An arginine on a helix of the target, a nuclear transport factor 2 family protein, lay amid the binding site, offering a charged tip for salt bridges and a long aliphatic stem for packing. Nearby were hydrophobic strand residues and a loop bearing another arginine. The binder was a nanobody (VHH), numbered here sequentially along its chain. All structures and binding effects described were computed, and none was measured.

Target sequence: MNTPTDTLNRYFSLSNTAGQNGQDFTELIKLFASEATITSGRGETAKGIDGIQDFFRTFFARNTELHHVWNTRRVDSTQYAVDWAVAGRSAAGKVFAITGTDTATLNADNRITSLLVEVH

Starting nanobody: QVQLQESGGGLVQAGGSLRLSCAASGRSLSNYFMGWYRQAPGKEREFVATIYSGDLTKYADSVKGRFTISRDNAKNTVYLQMNSLKPEDTAVYYCAAEGEDSYSLNLGAEDFGYWGQGTQVTVSS

Predicted complex (target, then binder):
């Protein structure tokens, strides 16, 4: 059984491993609807599967080790928010820890159609 | 300390080609994004291209299909091959290297901590 929370749990779990595992990268991309968008506080976006693949390829090249914890909460009938923290290592070798909140909208097939990533 | 030195700029006729080089010293840049930006008089600096590896490149729409970014990690050097040049490509071209701090989610101009002095490219009609 697949729920919106199951999709978002897979998203954050795969975010820890998809940078080092090509099958996990493929599975991460499958969580998105074909016309999905990703946006950030800078207004930068990724659109469609090709754009989302490019976004994650760049993201995982810049962040070589990631370990997330997260809590998913329902905002309304179609929106979910995820409060997360990540410990990571950059490609330059710098260790970091940051928090953020994602806001996700999912379709009837429980695929992400819109993801807003806000880093605190 | 990282230093970036551009070369290869100059005057070229429209339709011509130039190859810019950016030699880095002070550290190996093989694990960092490198890029090219440009700035025409009276305009803001604009993105041209970035590279991490041969399969991980990005181009501004205005140069896609005409410009190719590449790197030679053994020489610690990044290149910009510019073909089919147009007068609107006239600008100072800056080489940039990703800084030591990579906390940002997206790669933008503010994530480049090292910049060259720039090399002038002038495309005549």
């Amino acid at each position: 059984m697949n729920t919106p929370t199951d999709t978002l749990n897979r998203y954050f779990s795969l975010s820890n491993t998809a940078g080092q595992n090509g099958q996990d990268f493929t599975e991460l991309i499958k969580l998105f609807a074909s016309e999905a968008t990703i946006t950030s506080g800078r207004g930068e976006t990724a659109k469609g599967i090709d754009g989302i693949q490019d976004f994650f390829r760049t993201f995982f090249a810049r962040n070589t080790e990631l370990h997330h914890v997260w809590n998913t909460r329902r905002v309304d009938s179609t929106q979910y928010a995820v409060d997360w923290a990540v410990a990571g290592r950059s490609a330059a070798g710098k260790v970091f820890a940051i928090t953020g909140t994602d806001t996700a909208t999912l379709n009837a097939d429980n695929r992400i159609t819109s993801l807003l990533v806000e880093v605190h | 300390q990282v230093q970036l030195q551009e070369s290869g700029g100059g005057l070229v006729q429209a339709g011509g080609s130039l190859r810019l080089s950016c030699a880095a010293s002070g550290r190996s840049l093989s694990n960092y994004f490198m890029g090219w930006y440009r700035q025409a008089p009276g305009k803001e600096r604009e993105f041209v291209a970035t590279i991490y590896s041969g399969d991980l490149t990005k181009y501004a729409d205005s140069v896609k299909g005409r410009f190719t970014i590449s790197r030679d990690n053994a020489k610690n050097t990044v290149y910009l091959q510019m073909n089919s040049l147009k007068p609107e490509d006239t600008a100072v071209y800056y080489c940039a290297a990703e800084g030591e701090d990579s906390y940002s989610l997206n790669l933008g101009a503010e994530d480049f901590g090292y910049w060259g002095q720039g090399t002038q490219v002038t495309v005549s009609s």

At the start, that arginine, target R62, was surrounded by binder F33 of CDR1 and by E98, S104, L107 and D111 of CDR3. Binder L105 rested against target F55, F59 and V117, while binder E110 and D111 paired with target R42. Each mutant was made from, and compared with, the best design so far, called the parent.

The first mutant combined L56V in CDR2 with N106F in CDR3 and ranked far better. Binder N106 had hydrogen-bonded to target S40 and R42, whereas the phenylalanine spread across target I38, S40, E44, T45, A46 and F55. The shorter V56 only grazed the target helix. Burial of the new ring was a plausible source of the gain, although the swaps were not separated. Both were carried forward.

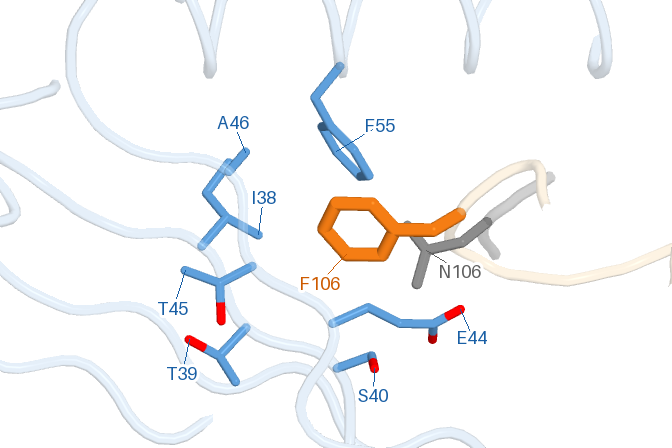
Binder N106F beside target I38, S40, E44 and F55, with the old side chain gray, the new one orange and target residues blue. Throughout, dashed lines are the polar contacts of just the one model drawn; some don't hold up in repeat predictions, and the text doesn't count them.

S104Q, in CDR3, made the nanobody far less likely to bind, by the model. The serine had formed a backbone hydrogen bond with target R62, but the mutant could not be placed reliably on the target. Glutamine has the same backbone groups, so that contact alone did not explain the loss.

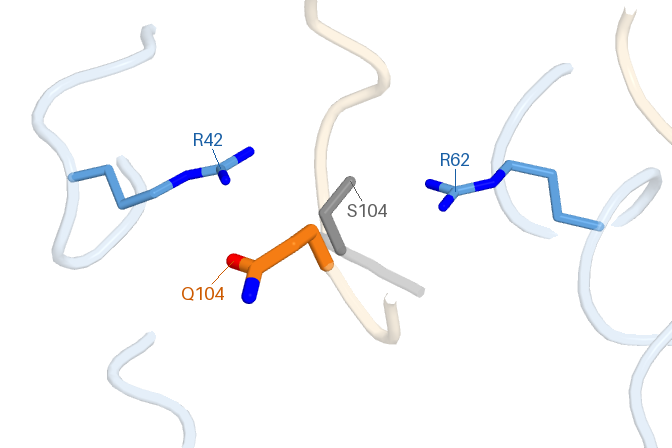
Binder S104Q with target R42 and R62.

For the CDR3 pair S104Y and L107G, the predicted effect was negative. In a shifted pose, the tyrosine reached a hydrophobic patch including target F59, W84, I98 and V119 and hydrogen-bonded to target H68. Glycine, however, gave up the packing of binder L107 against target T58 and R62. That loss, or a more flexible loop, may have outweighed the new burial.

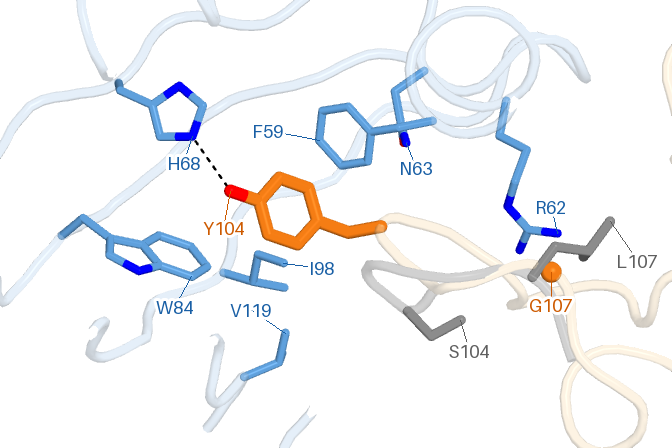
S104Y and L107G near target F59, R62, H68 and W84, with the old binder laid onto the new pose.

With S104A and L105I in CDR3, the modelled interaction became much weaker. Alanine kept the backbone bond to target R62, and isoleucine met the same target residues as leucine: S40, F55, F59 and V117. Binder D111 switched its salt bridge from target R62 to R42. These modest changes did not readily account for so large a drop.

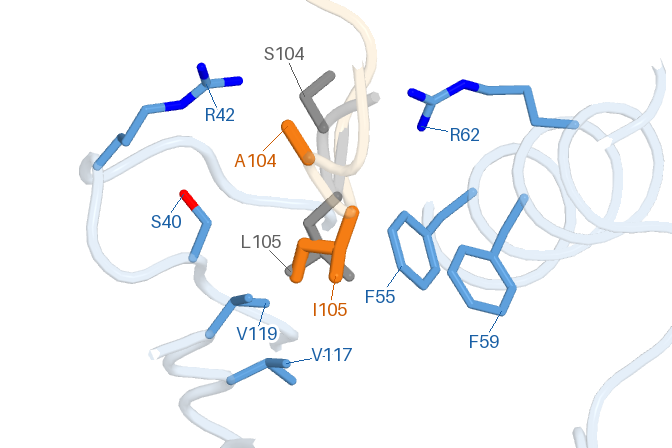
Binder S104A and L105I among target S40, F55, F59, R62 and V117.

F33L in CDR1 with Y103F in CDR3 ranked about the same, and the parent was kept. Binder F103 added target F59, I98 and V119 to the tyrosine's contact with F96, as suits a ring without a hydroxyl. Binder L33 held target R62 but left T58 and A61, and the salt bridge from binder E98 to R62 disappeared. Gains and losses may have cancelled.

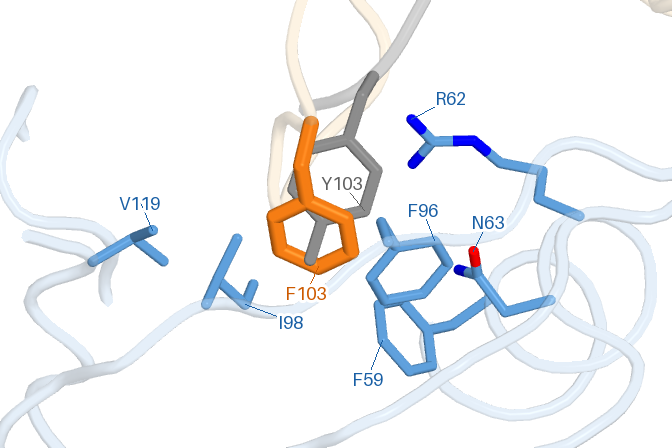
Binder Y103F with target F59, F96, I98 and V119.

The CDR1 swap N31Y was expected to reduce affinity sharply. The asparagine had lain against A91 in a target loop, and no dependable pose emerged with tyrosine. This edge of the site may have lacked room for an aromatic ring.

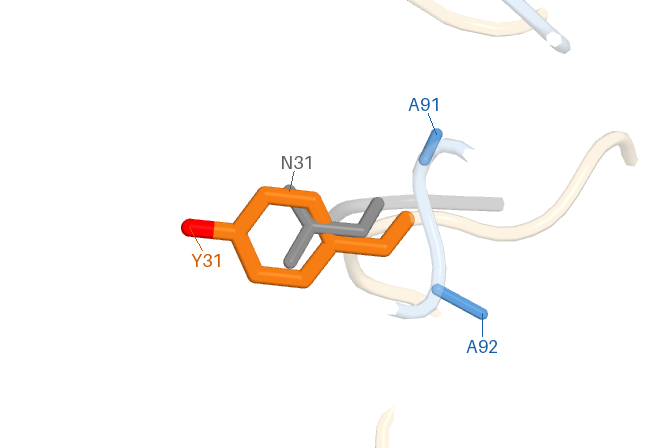
Binder N31Y next to target A91 and A92.

A mutant carrying S102M and E110L, both in CDR3, ranked far worse. In the parent, binder S102 hydrogen-bonded to target R62, and binder E110 formed a salt bridge with target R42 despite lying near the like-charged E44. Neither hydrophobic side chain could supply such bonds, a possible cause, though the mutant's placement was too uncertain to confirm it.

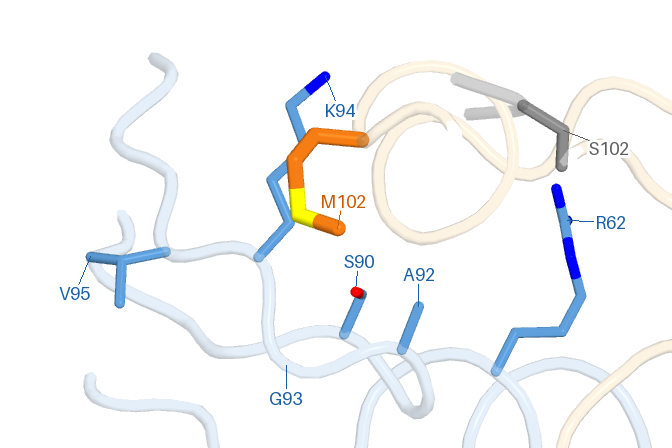
Binder S102M near target R62, S90 and K94, with the mutant laid onto the parent's pose.

N31F in CDR1 together with S102Y in CDR3 had a strongly negative predicted effect. Small polar residues that had touched target A91 and R62, respectively, became bulky rings, and the model settled on no credible complex. The result agreed with crowding at binder position 31, but either swap could have contributed.

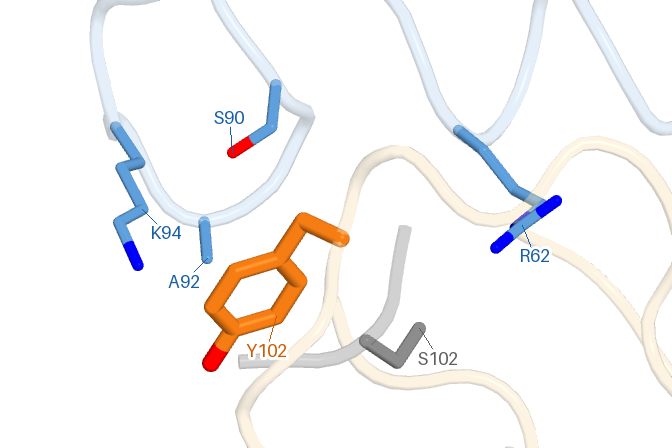
Binder S102Y near target R62, A92 and K94, with the mutant superposed on the parent's pose.

Combining E98Y with F106N in CDR3 left the nanobody much less likely to bind, by the model. The swaps removed both the carboxylate that paired with target R62 and the ring that covered target I38 and F55. With no trustworthy pose, the two losses could not be weighed separately.

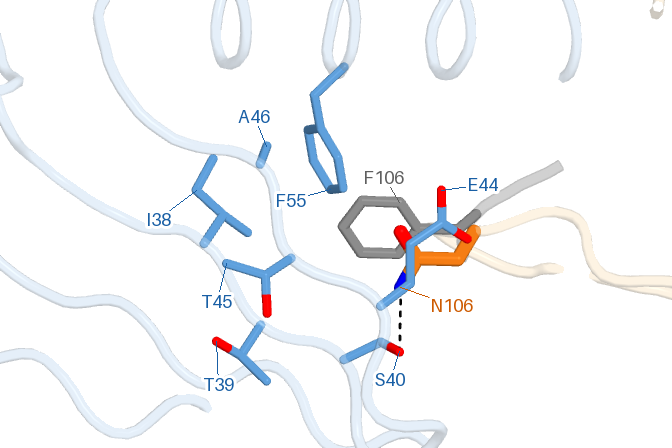
Binder F106N with target I38, S40, E44 and F55.

Y52V in CDR2 with S104K in CDR3 ranked worse. The valine kept the tyrosine's contact with target A61 and added R62, and the lysine retained the backbone bond to R62. Elsewhere, binder D101 lost its salt bridge to target K94, and binder S102 its hydrogen bond to R62. A positive charge was perhaps unwelcome so near the target's arginines.

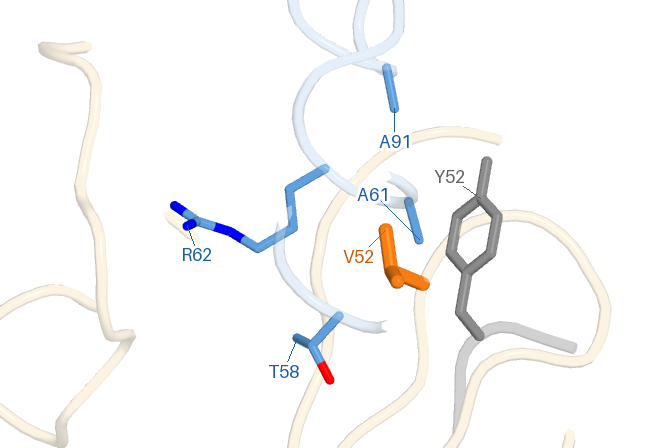
Binder Y52V beside target T58, A61 and R62.

F106V with A109E, both in CDR3, was expected to enhance affinity, and this mutant became the parent. The pose shifted: valine left target I38 and E44 through A46, kept F55, packed against R42 and F59, and made a backbone hydrogen bond to R42. Binder Y103 gained hydrogen bonds to target N63 and the R62 backbone, while binder D101 and S102 lost their bonds to target K94 and R62. Binder position 109 had no lasting contact before or after. A compact hydrophobic residue may have let the loop reseat, although longer-range attraction between the glutamate and the target's arginines could also have helped.

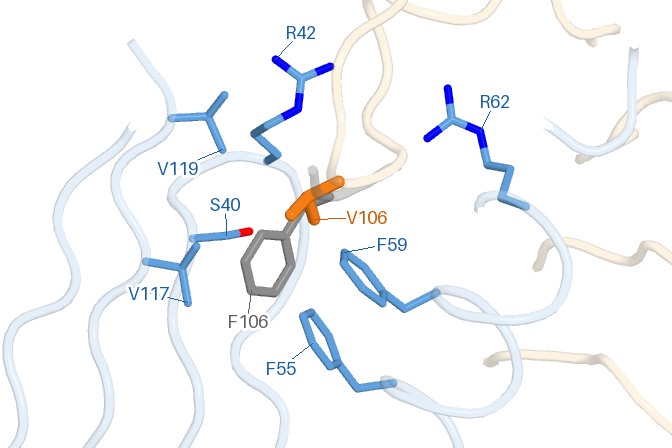
F106V among target S40, R42, F55 and F59, with the old binder laid onto the new pose.

L107F and G108N, adjacent in CDR3, greatly weakened the modelled interaction. Phenylalanine lay on target R62 as leucine had, and asparagine brushed target G41 and E44 where glycine had brushed R42. Binder S104 and D111 both lost polar bonds to target R42, suggesting that the added bulk disturbed the loop's hold on that arginine.

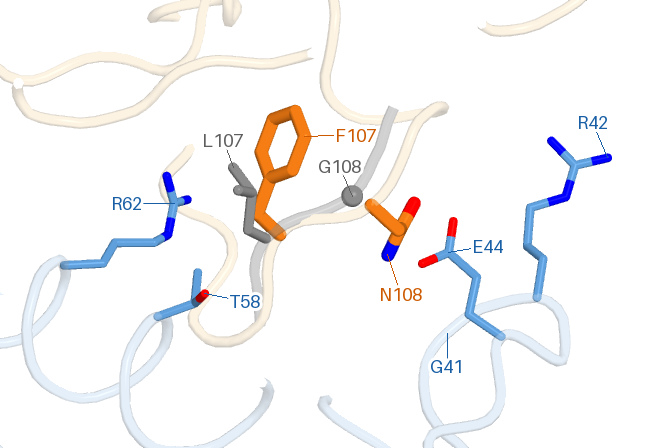
Binder L107F and G108N with target G41, R42, E44 and R62.

The CDR3 mutant with D101W and S104E ranked far worse. Tryptophan covered target S90, K94 and F96, where aspartate had scarcely reached K94, and glutamate replaced the serine's hydrogen bond to target R42 with a salt bridge. Yet the pose moved, and binder Y103 lost both its packing and its hydrogen bond at target R62. The attractive new contacts may have come at the expense of the loop's overall fit.

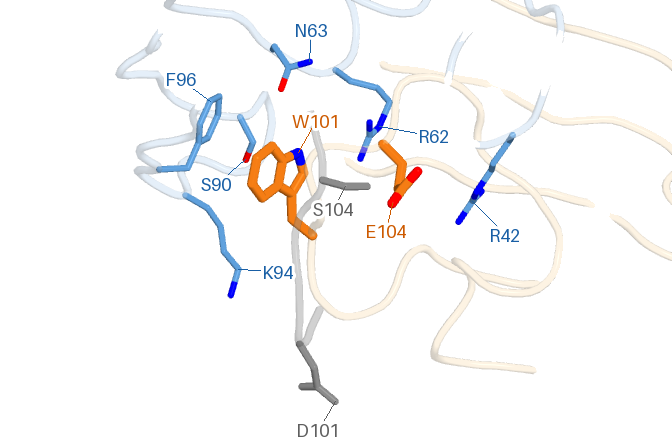
Binder D101W and S104E with target R42, R62, K94 and F96.

For F33P in CDR1, the predicted effect was positive, and the swap was carried forward. Phenylalanine had covered target T58, A61 and R62, whereas proline only skimmed R62. Binder Y52 now extended onto T58 and R62, although binder D111 lost its salt bridge to R62. Proline may have made room for the tyrosine or stiffened CDR1.

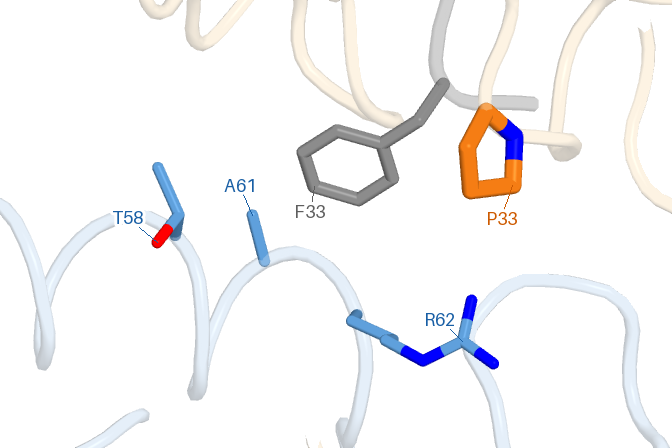
Binder F33P facing target T58, A61 and R62.

S53A in CDR2 with L107D in CDR3 was expected to reduce affinity greatly. Binder position 53 stayed in marginal contact with target A61 and A91. Aspartate hydrogen-bonded to target T58, but gave up the leucine's packing on R62 and approached the like-charged target E44. Binder Y103 also came away from R62. Repulsion and lost packing were plausible causes, though L107D was not tested alone.

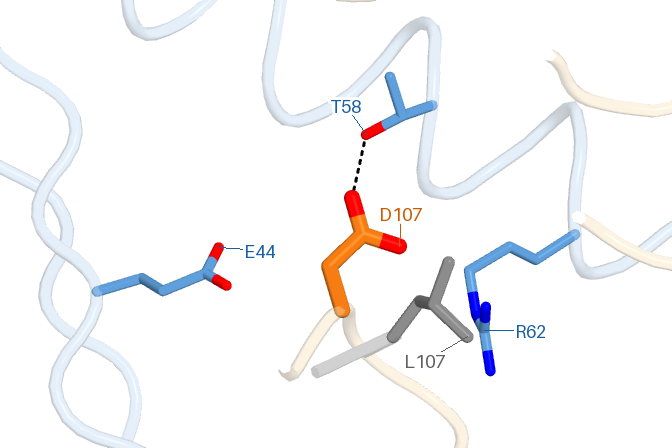
Binder L107D with target E44, T58 and R62.

G108S in CDR3 left the modelled interaction essentially unchanged and was not retained. Serine, like glycine, made only glancing contact with target R42, and the loss of packing between binder V106 and that arginine carried no evident cost.

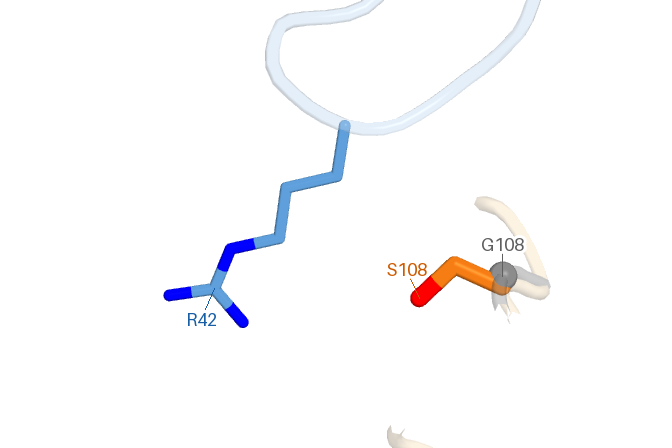
Binder G108S beside target R42.

The best design overall carried F33P, L56V, N106V and A109E relative to the start. It ranked far better than the starting nanobody, and its interface was predicted with confidence.

Final nanobody: QVQLQESGGGLVQAGGSLRLSCAASGRSLSNYPMGWYRQAPGKEREFVATIYSGDVTKYADSVKGRFTISRDNAKNTVYLQMNSLKPEDTAVYYCAAEGEDSYSLVLGEEDFGYWGQGTQVTVSS

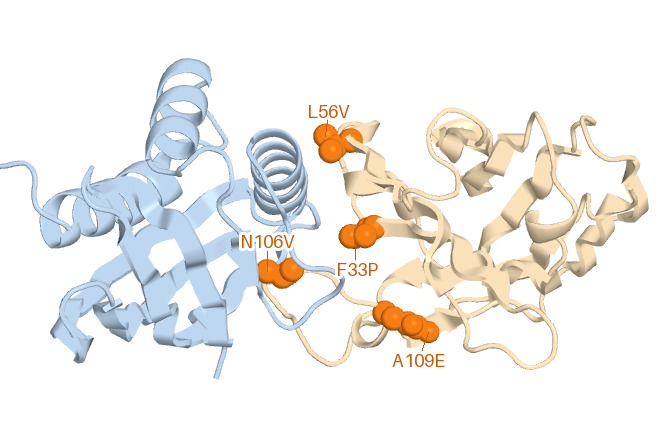
The whole final complex, with the target pale blue, the binder pale orange and side chains that differ from the start as orange spheres.

Taken together, the predictions favored a binder whose CDR3 engaged both target arginines and covered the hydrophobic surface beside them. Acidic residues supplied the salt bridges, binder E98 to target R62 and binder E110 and D111 to target R42. An aromatic residue at binder position 103 lay on target F96, leucine at 105 on target F59, W84 and V86, and leucine at 107 on R62. At binder position 106, facing target F55, the better designs had a hydrophobic side chain, with valine in the best. Along the target helix, the favored arrangement was proline at binder position 33, with Y52 and V56 doing much of the packing.

The predictions also favored keeping serine at binder position 104, since every mutant that replaced it ranked lower, although only glutamine was tested alone. They disfavored aromatic rings at binder position 31 and, on the evidence of paired swaps, bulky residues at 102, replacement of L107, and removal of the acids at 98 and 110. Extra contacts from a larger side chain were no guarantee of higher predicted affinity, particularly when existing contacts with target R42 or R62 were lost.